The target is an Activator of Hsp90 ATPase homologue 1/2-like C-terminal domain-containing protein.

Target sequence: MSTERAEPVWGFARSLVIKAAIAEVWEHLADPARLSRWWCPPPTVQIDFEPRAGSHYEERYNDDSYDYVLTGEITAVDELRHLVIRRRTNGRFGPTDRIEIVLEPHGRDTKVSITHTFADIPVDRRGEARDFFSDGWDFSLELLRRNVLKSR

Starting minibinder sequence: GISEDAEEIFEYMEAVNNGEAPVPSIEELREMIERIEDLPDEFSKRVVRFLRNVLRVKEEAARRQ

Co-folded model of the target and the binder:
Amino acid sequence: MSTERAEPVWGFARSLVIKAAIAEVWEHLADPARLSRWWCPPPTVQIDFEPRAGSHYEERYNDDSYDYVLTGEITAVDELRHLVIRRRTNGRFGPTDRIEIVLEPHGRDTKVSITHTFADIPVDRRGEARDFFSDGWDFSLELLRRNVLKSR
Amino acid sequence: GISEDAEEIFEYMEAVNNGEAPVPSIEELREMIERIEDLPDEFSKRVVRFLRNVLRVKEEAARRQ
């Protein structure tokens, strides 16, 4: 049952300004190996995709007691501007989620915006999802900033 | 300023994420949180919230065994 409102997506956004040119930030989005260095809740993840719309996306967590694969699709890539990932989560927060990363000029710097939305998330789990993923993105965005600045 | 304890823990977790250090145990995570949970600066608070997320995930995994 979907309300008509078609609660189509519920989510939230986080953003950060990085004192670096857009091209320098983009390198850390479009390369799975560099993405994985800031894509960290939970810790230690391996990421595979090609930066092209329609590409298969895979995120794997390896631990002796925990081996989990999260799959999905890259649904949009606009070089230097935009990367969108749709993931099949099948968990506590609904069957799928969507992560949209947008880069915009901010003077000579770059504003990075992440919008994270969830399909069919139960209303009573939304606060928990916001808290959990906002805390994760805050940590992740700080890693991104540091990785970009170290690369300069 | 910055808290050197919170920075040290952040850098350790960065190393974990990069595969350069072992994932902390539940006990180690609790010790890290205790070291910095009362610090007032925003950076330390962010690190604590992240560590609590990691702890929650590991505790849930342990309960399934």

All structures and outcomes described here are computed predictions that have not been verified by experiment.

The first variant, Asn18Leu/Phe50Leu, was predicted to be a large regression from the starting design, the initial incumbent. Asn18, in the binder's first helix, had only grazed the target's Arg37, while Phe50, in the third helix, had rested against the target's Pro41 and Phe139. The variant could not be placed reliably on the target, and this pairing could not show which substitution was responsible.

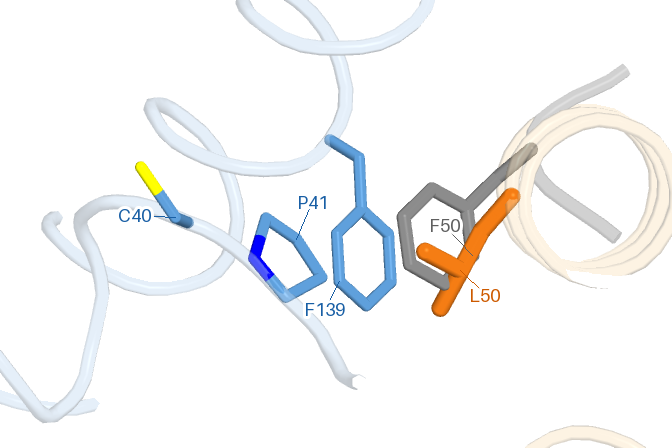
Phe50Leu beside the target's Cys40, Pro41 and Phe139, with the old side chain in gray, the new one in orange and target residues in blue. Dashes in these pictures mark polar contacts in a single prediction; the discussion ignores those that don't recur across predictions.

Carrying Val57Phe, the modelled complex appeared less stable than the incumbent. Valine at this third-helix position had touched the target's Phe132, whereas phenylalanine lay against the target's Tyr66 instead. The larger ring may have been unable to settle where the compact valine had fitted.

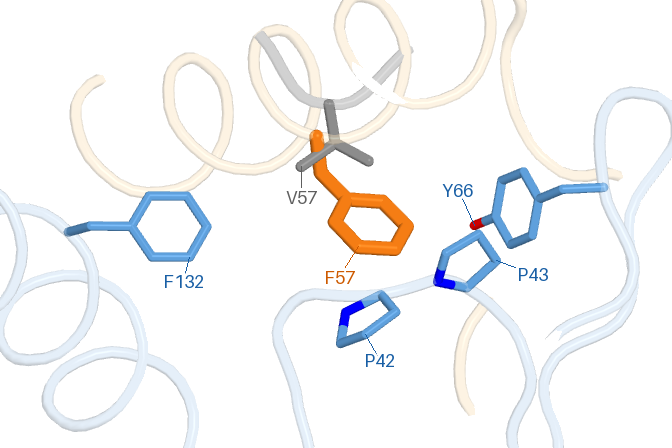
Val57Phe with the target's Pro42, Pro43, Tyr66 and Phe132.

With Phe50Tyr applied, binding was predicted to be maintained. Tyrosine kept the contact with the target's Phe139, although the one with Pro41 dropped away. The aromatic ring was preserved, and the added hydroxyl brought no evident benefit, so the incumbent was retained.

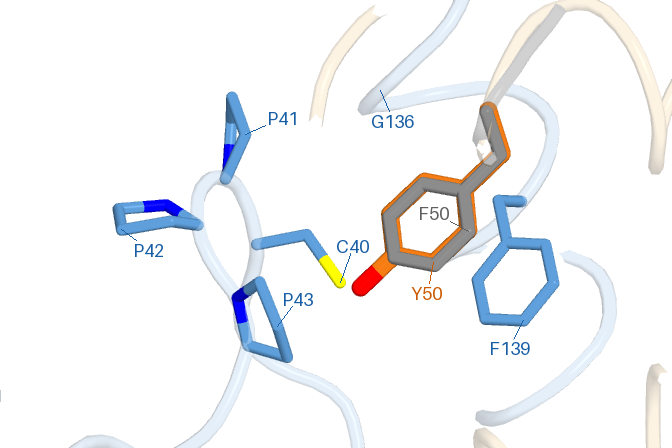
Phe50Tyr with the target's Pro41, Pro42, Pro43 and Phe139.

Phe10Trp/Met13Gln, both in the first helix, was a large predicted step backward. The binder's Phe10 had nestled among the target's Phe139, Glu142, Leu143 and Arg146, and Met13 had brushed Phe139. No dependable binding arrangement emerged for the variant. Tryptophan may have crowded this patch, or glutamine may have been too polar beside it, but the two effects were not separated.

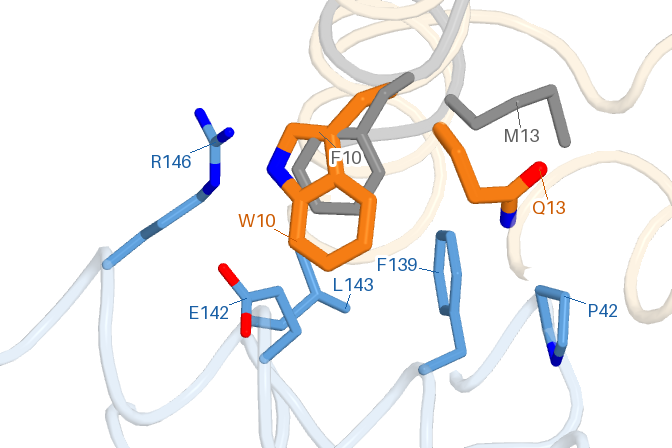
Phe10Trp/Met13Gln with the target's Phe139, Glu142, Leu143 and Arg146.

The complex carrying Glu14His was computed to be less stable than the incumbent. This first-helix glutamate had lain against the target's Leu143 and formed a salt bridge with its Lys150. Histidine kept the Leu143 contact and hydrogen-bonded to the target's Asn147. Meanwhile the binder's Glu11 paired with the target's Arg146 and Lys150, and the binder's Phe43 reached Arg146. With so much apparent compensation, the contacts did not readily explain the decline.

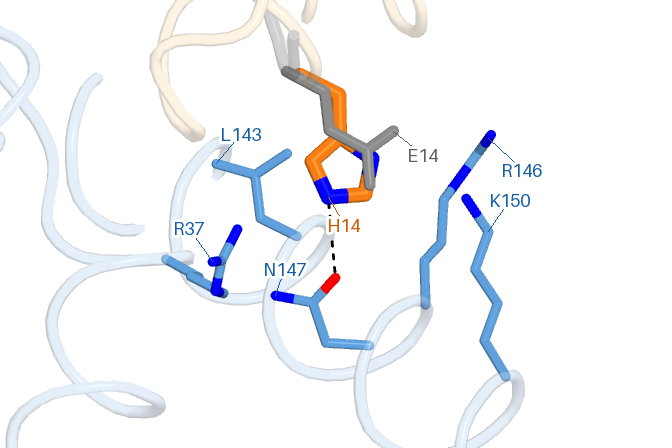
Glu14His with the target's Leu143, Arg146, Asn147 and Lys150.

With Phe50Leu applied alone, predicted binding was greatly reduced. The variant had no well-defined position on the target, so this substitution would have sufficed to account for the result of Asn18Leu/Phe50Leu. Leucine is hydrophobic, but smaller than phenylalanine and not flat. Since tyrosine had been tolerated, the surface formed by the target's Pro41 and Phe139 seemed to call for an aromatic ring.

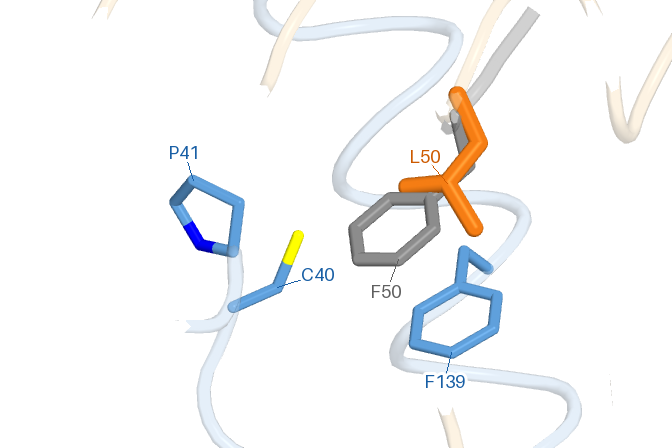
Phe50Leu with the target's Cys40, Pro41 and Phe139.

Arg49Ile, modelled against the target, fell far below the incumbent. From the third helix, the arginine had lain along the target's Asp135 and formed a salt bridge with it. With isoleucine there, no reliable complex was obtained. A short, branched hydrocarbon offers neither reach nor positive charge, and probably left the aspartate without a suitable partner.

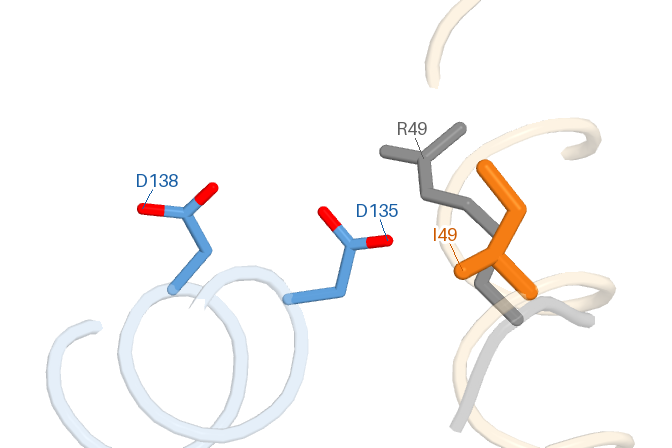
Arg49Ile with the target's Asp135 and Asp138.

Carrying Asn17Gln, the predicted complex appeared more stable, and this variant became the incumbent. The first-helix asparagine had hydrogen-bonded to the backbone of the target's Ser36 and Arg37 and touched its Cys40. Glutamine bonded to the backbone of Ser36 and Trp39 while resting against Arg37. Its extra methylene group plausibly let the same amide reach a better set of backbone partners, where a target helix gives way to a loop.

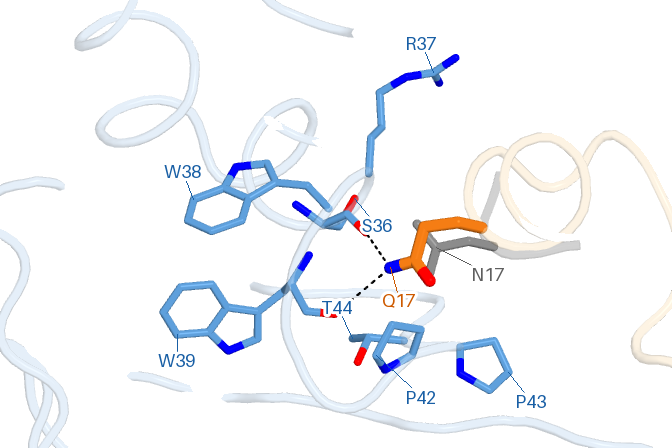
Asn17Gln with the target's Ser36, Arg37, Trp38 and Trp39.

With Glu14Lys applied, binding was expected to hold steady, and the incumbent stayed. Lysine preserved the contact with the target's Leu143 but put a positive charge near its Lys150, replacing the salt bridge. The binder's Glu11 gained a salt bridge to the target's Arg146, perhaps in compensation. Tolerance of a charge reversal suggested that the original ion pair was dispensable. Histidine may have fared worse because its ring lacks the flexibility that glutamate and lysine share.

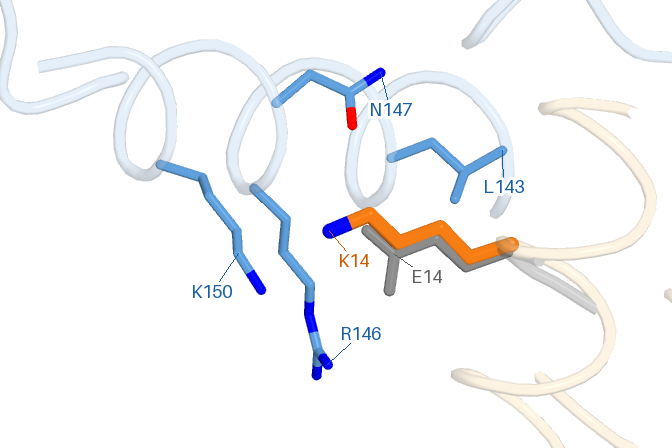
Glu14Lys with the target's Leu143, Arg146, Asn147 and Lys150.

Lys58Gln/Ala61Glu, toward the end of the third helix, was a major predicted regression. The binder's Lys58 had formed a salt bridge with the target's Asp63, and Ala61 had sat against the target's Tyr66. Neither replacement made a lasting contact. Removing a positive charge and adding a negative one near a loop containing aspartate may have been unfavorable, although neither substitution could be blamed individually.

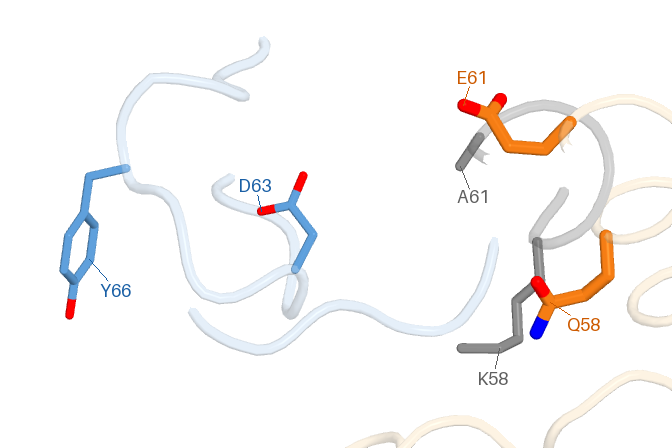
Lys58Gln/Ala61Glu with the target's Asp63 and Tyr66.

The modelled complex carrying Arg56Gln appeared as stable as the incumbent, which was kept. The third-helix arginine had leaned on the target's Phe132, whereas glutamine only skimmed the target's Arg92 and Glu128. The lost contact seemed to contribute little, in contrast to what Arg49 provided on the same binder helix.

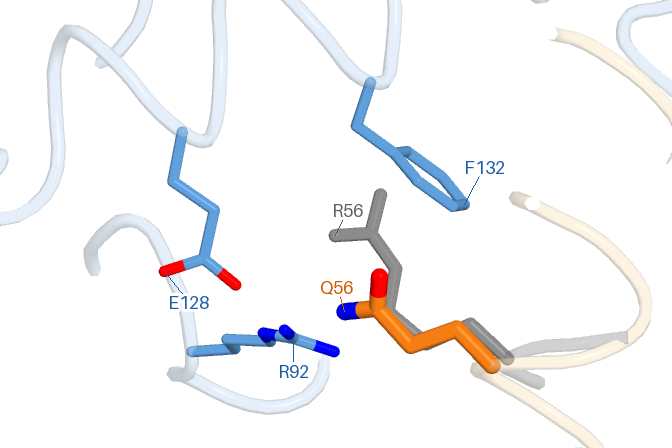
Arg56Gln with the target's Arg92, Glu128 and Phe132.

With Lys58Pro applied, computed binding dropped sharply. The salt bridge to the target's Asp63 gave way to a contact between proline and the target's Tyr66. The binder's Val57 left the target's Phe132, its Ala61 and Arg64 met the target's Tyr68, and its Arg63 came near the like-charged Arg92 of the target. Proline lacks the backbone hydrogen needed for helical bonding, so distortion of the third helix was a likely cause of this rearrangement.

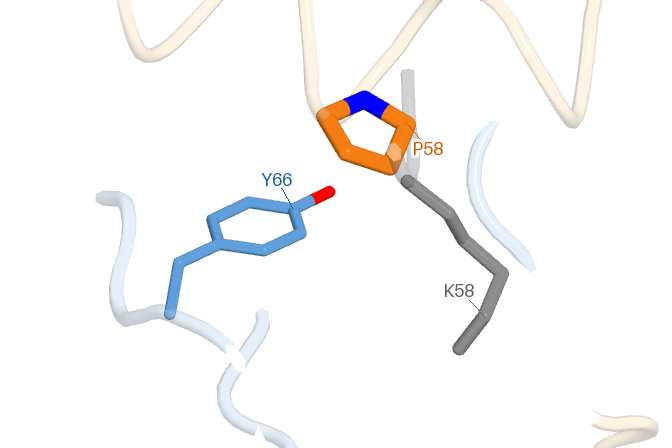
Lys58Pro near the target's Tyr66, with the old binder laid onto the new pose.

Asn18Asp produced no appreciable predicted change and was not adopted. In the incumbent, the binder's Asn18 touched and hydrogen-bonded to the target's Arg37, and aspartate converted this to a salt bridge. Charged groups pay a price for shedding water, which may have cancelled the benefit of the new pairing.

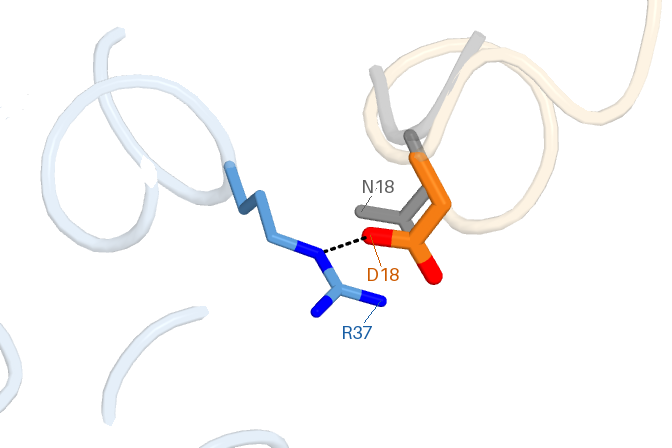
Asn18Asp with the target's Arg37.

Carrying Gln17Met, the complex appeared far less stable in the model than the incumbent. Methionine spread across the target's Arg37, Trp38, Cys40, Pro43 and Leu143, but could not reproduce glutamine's hydrogen bonds to the backbone of Ser36 and Trp39. Broader contact was apparently a poor exchange for them, perhaps because polar backbone groups were covered without being given a partner.

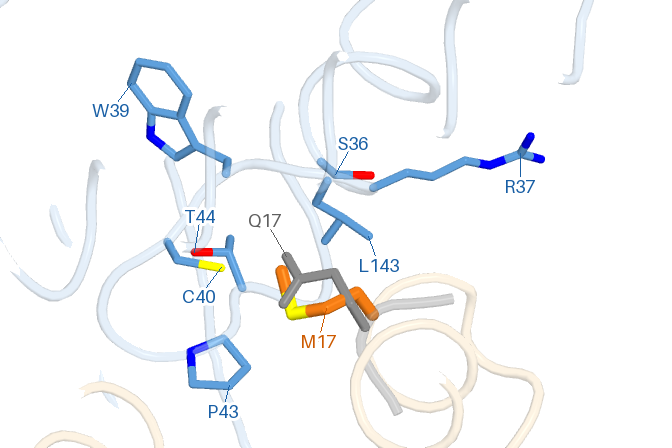
Gln17Met with the target's Ser36, Arg37, Trp39, Cys40, Pro43 and Leu143.

With Arg46Tyr applied, binding was predicted to be much weaker. Both the old and the new side chain, on the binder's third helix, lay against the target's Asp138, so the contacts alone offered no explanation. One possibility was that a broad, rigid ring fitted poorly where a flexible chain had been.

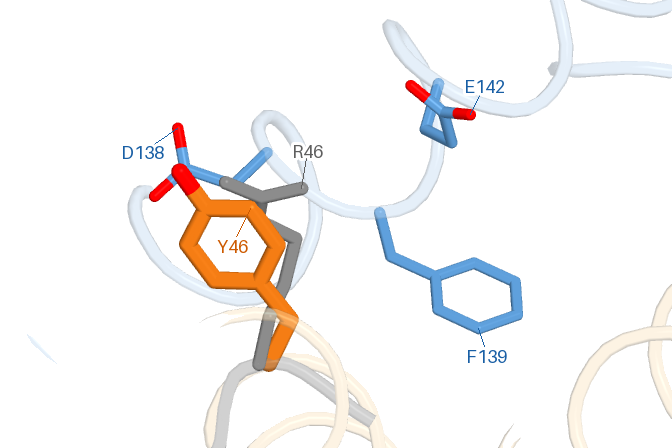
Arg46Tyr with the target's Asp138, Phe139 and Glu142.

Arg46Met/Phe50Tyr was a predicted improvement and became the new incumbent, with Gln17 retained. Whereas Arg46 had touched only the target's Asp138, methionine extended across Asp138, Phe139 and Glu142. Tyr50 met the target's Pro41 as well as Phe139, whereas Phe50 in the preceding incumbent had met only Phe139. The binder's Arg49 also gained a salt bridge to Asp138.

A slender, flexible, nonpolar chain at position 46 may have fitted the target helix more closely while leaving Asp138 available to Arg49. The earlier neutrality of Phe50Tyr pointed toward methionine as the main contributor, but Arg46Met was not examined alone, and the two substitutions may have cooperated.

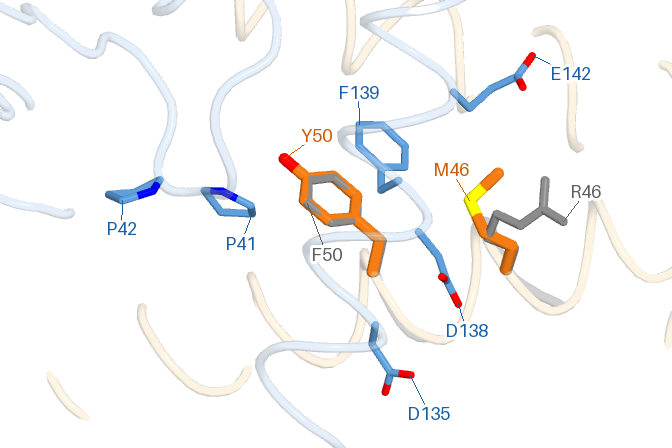
Arg46Met/Phe50Tyr with the target's Pro41, Asp135, Asp138, Phe139 and Glu142.

Carrying Glu7Gln/Tyr50Phe, the computed complex appeared about as stable as the incumbent, which remained in place. In the first helix, Gln7 only grazed the target's Arg146, with which Glu7 had formed a salt bridge, and the binder's Glu14 took up that pairing. Phe50 kept the target's Phe139 but lost Pro41, while the binder's Gln17 gained contact with the target's Trp38. The result was consistent with either aromatic residue serving at position 50, and with neighboring glutamates standing in for one another.

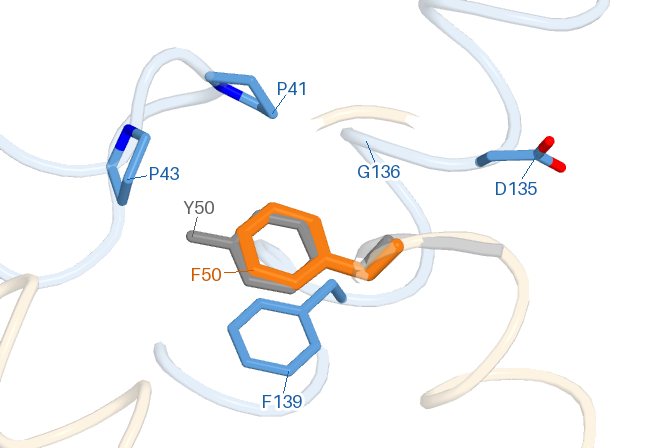
Glu7Gln/Tyr50Phe, shown at position 50 with the target's Pro41, Asp135, Gly136 and Phe139.

With Val16Ser/Lys58Met applied, predicted binding was essentially unchanged, and the incumbent stood. Val16, in the first helix, had rested on the target's Pro43, whereas serine made only glancing contact with Pro43 and Thr44. The binder's Gln17 also lost touch with the target's Leu143. Lys58 in this incumbent merely brushed the target's Ser65, and methionine found no stable partner. Lysine thus seemed inessential here, which cautioned against attributing the earlier losses at position 58 simply to the Asp63 salt bridge.

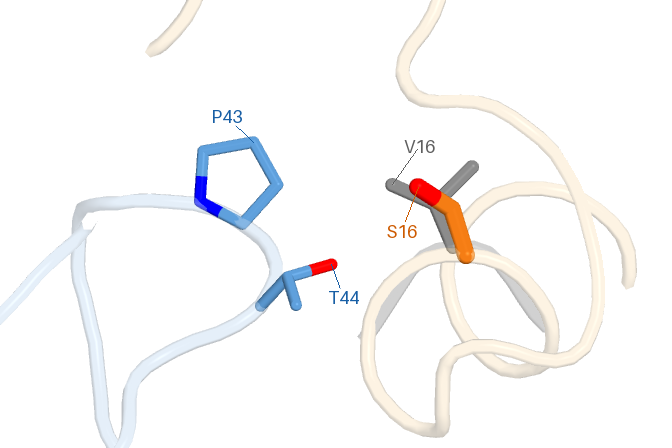
Val16Ser/Lys58Met, shown at position 16 with the target's Pro43 and Thr44.

The best design overall carried Asn17Gln/Arg46Met/Phe50Tyr. It was predicted to bind far better than the starting design, with a confidently modelled interface.

Final sequence: GISEDAEEIFEYMEAVQNGEAPVPSIEELREMIERIEDLPDEFSKMVVRYLRNVLRVKEEAARRQ

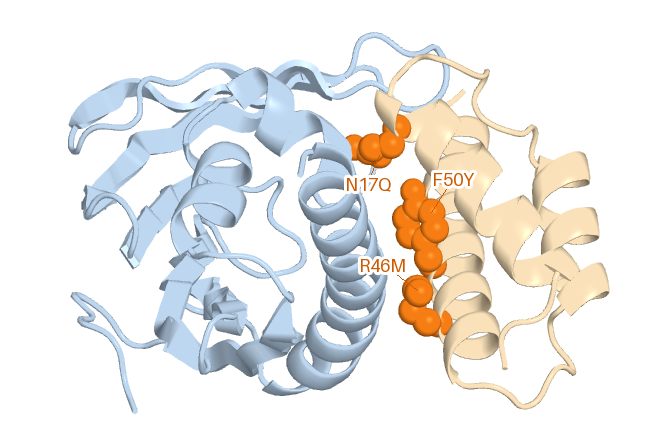
The whole final complex, with the target in pale blue, the binder in pale orange and side chains that differ from the start as orange spheres.

Taken together, the predictions favored a binder whose first and third helices covered the target's surface around Phe139. Binder position 50 needed an aromatic ring, either phenylalanine or tyrosine. Phe10 and Met13 contacted the same patch and were best left in place, although they were only changed together. A flexible methionine at position 46, introduced alongside Tyr50, suited the adjoining surface, and compact valine was preferred to phenylalanine at position 57, near the target's Phe132.

Among the polar contacts, the predictions favored an amide at binder position 17, preferably glutamine, to bond with the target backbone at Ser36 and Trp39, and arginine at position 49 to pair with the target's Asp135 and Asp138. Binder positions 7, 14, 16, 18, 56 and 58 each tolerated some substitution, and gaining or losing a salt bridge there often made little difference.

The predictions disfavored leucine at position 50, methionine at 17, isoleucine at 49, rings at 14, 46 and 57, proline at 58 within the helix, and the combination of Gln58 with Glu61. Throughout, a side chain that matched the local shape and polarity of the target appeared to matter more than one that simply touched more of it.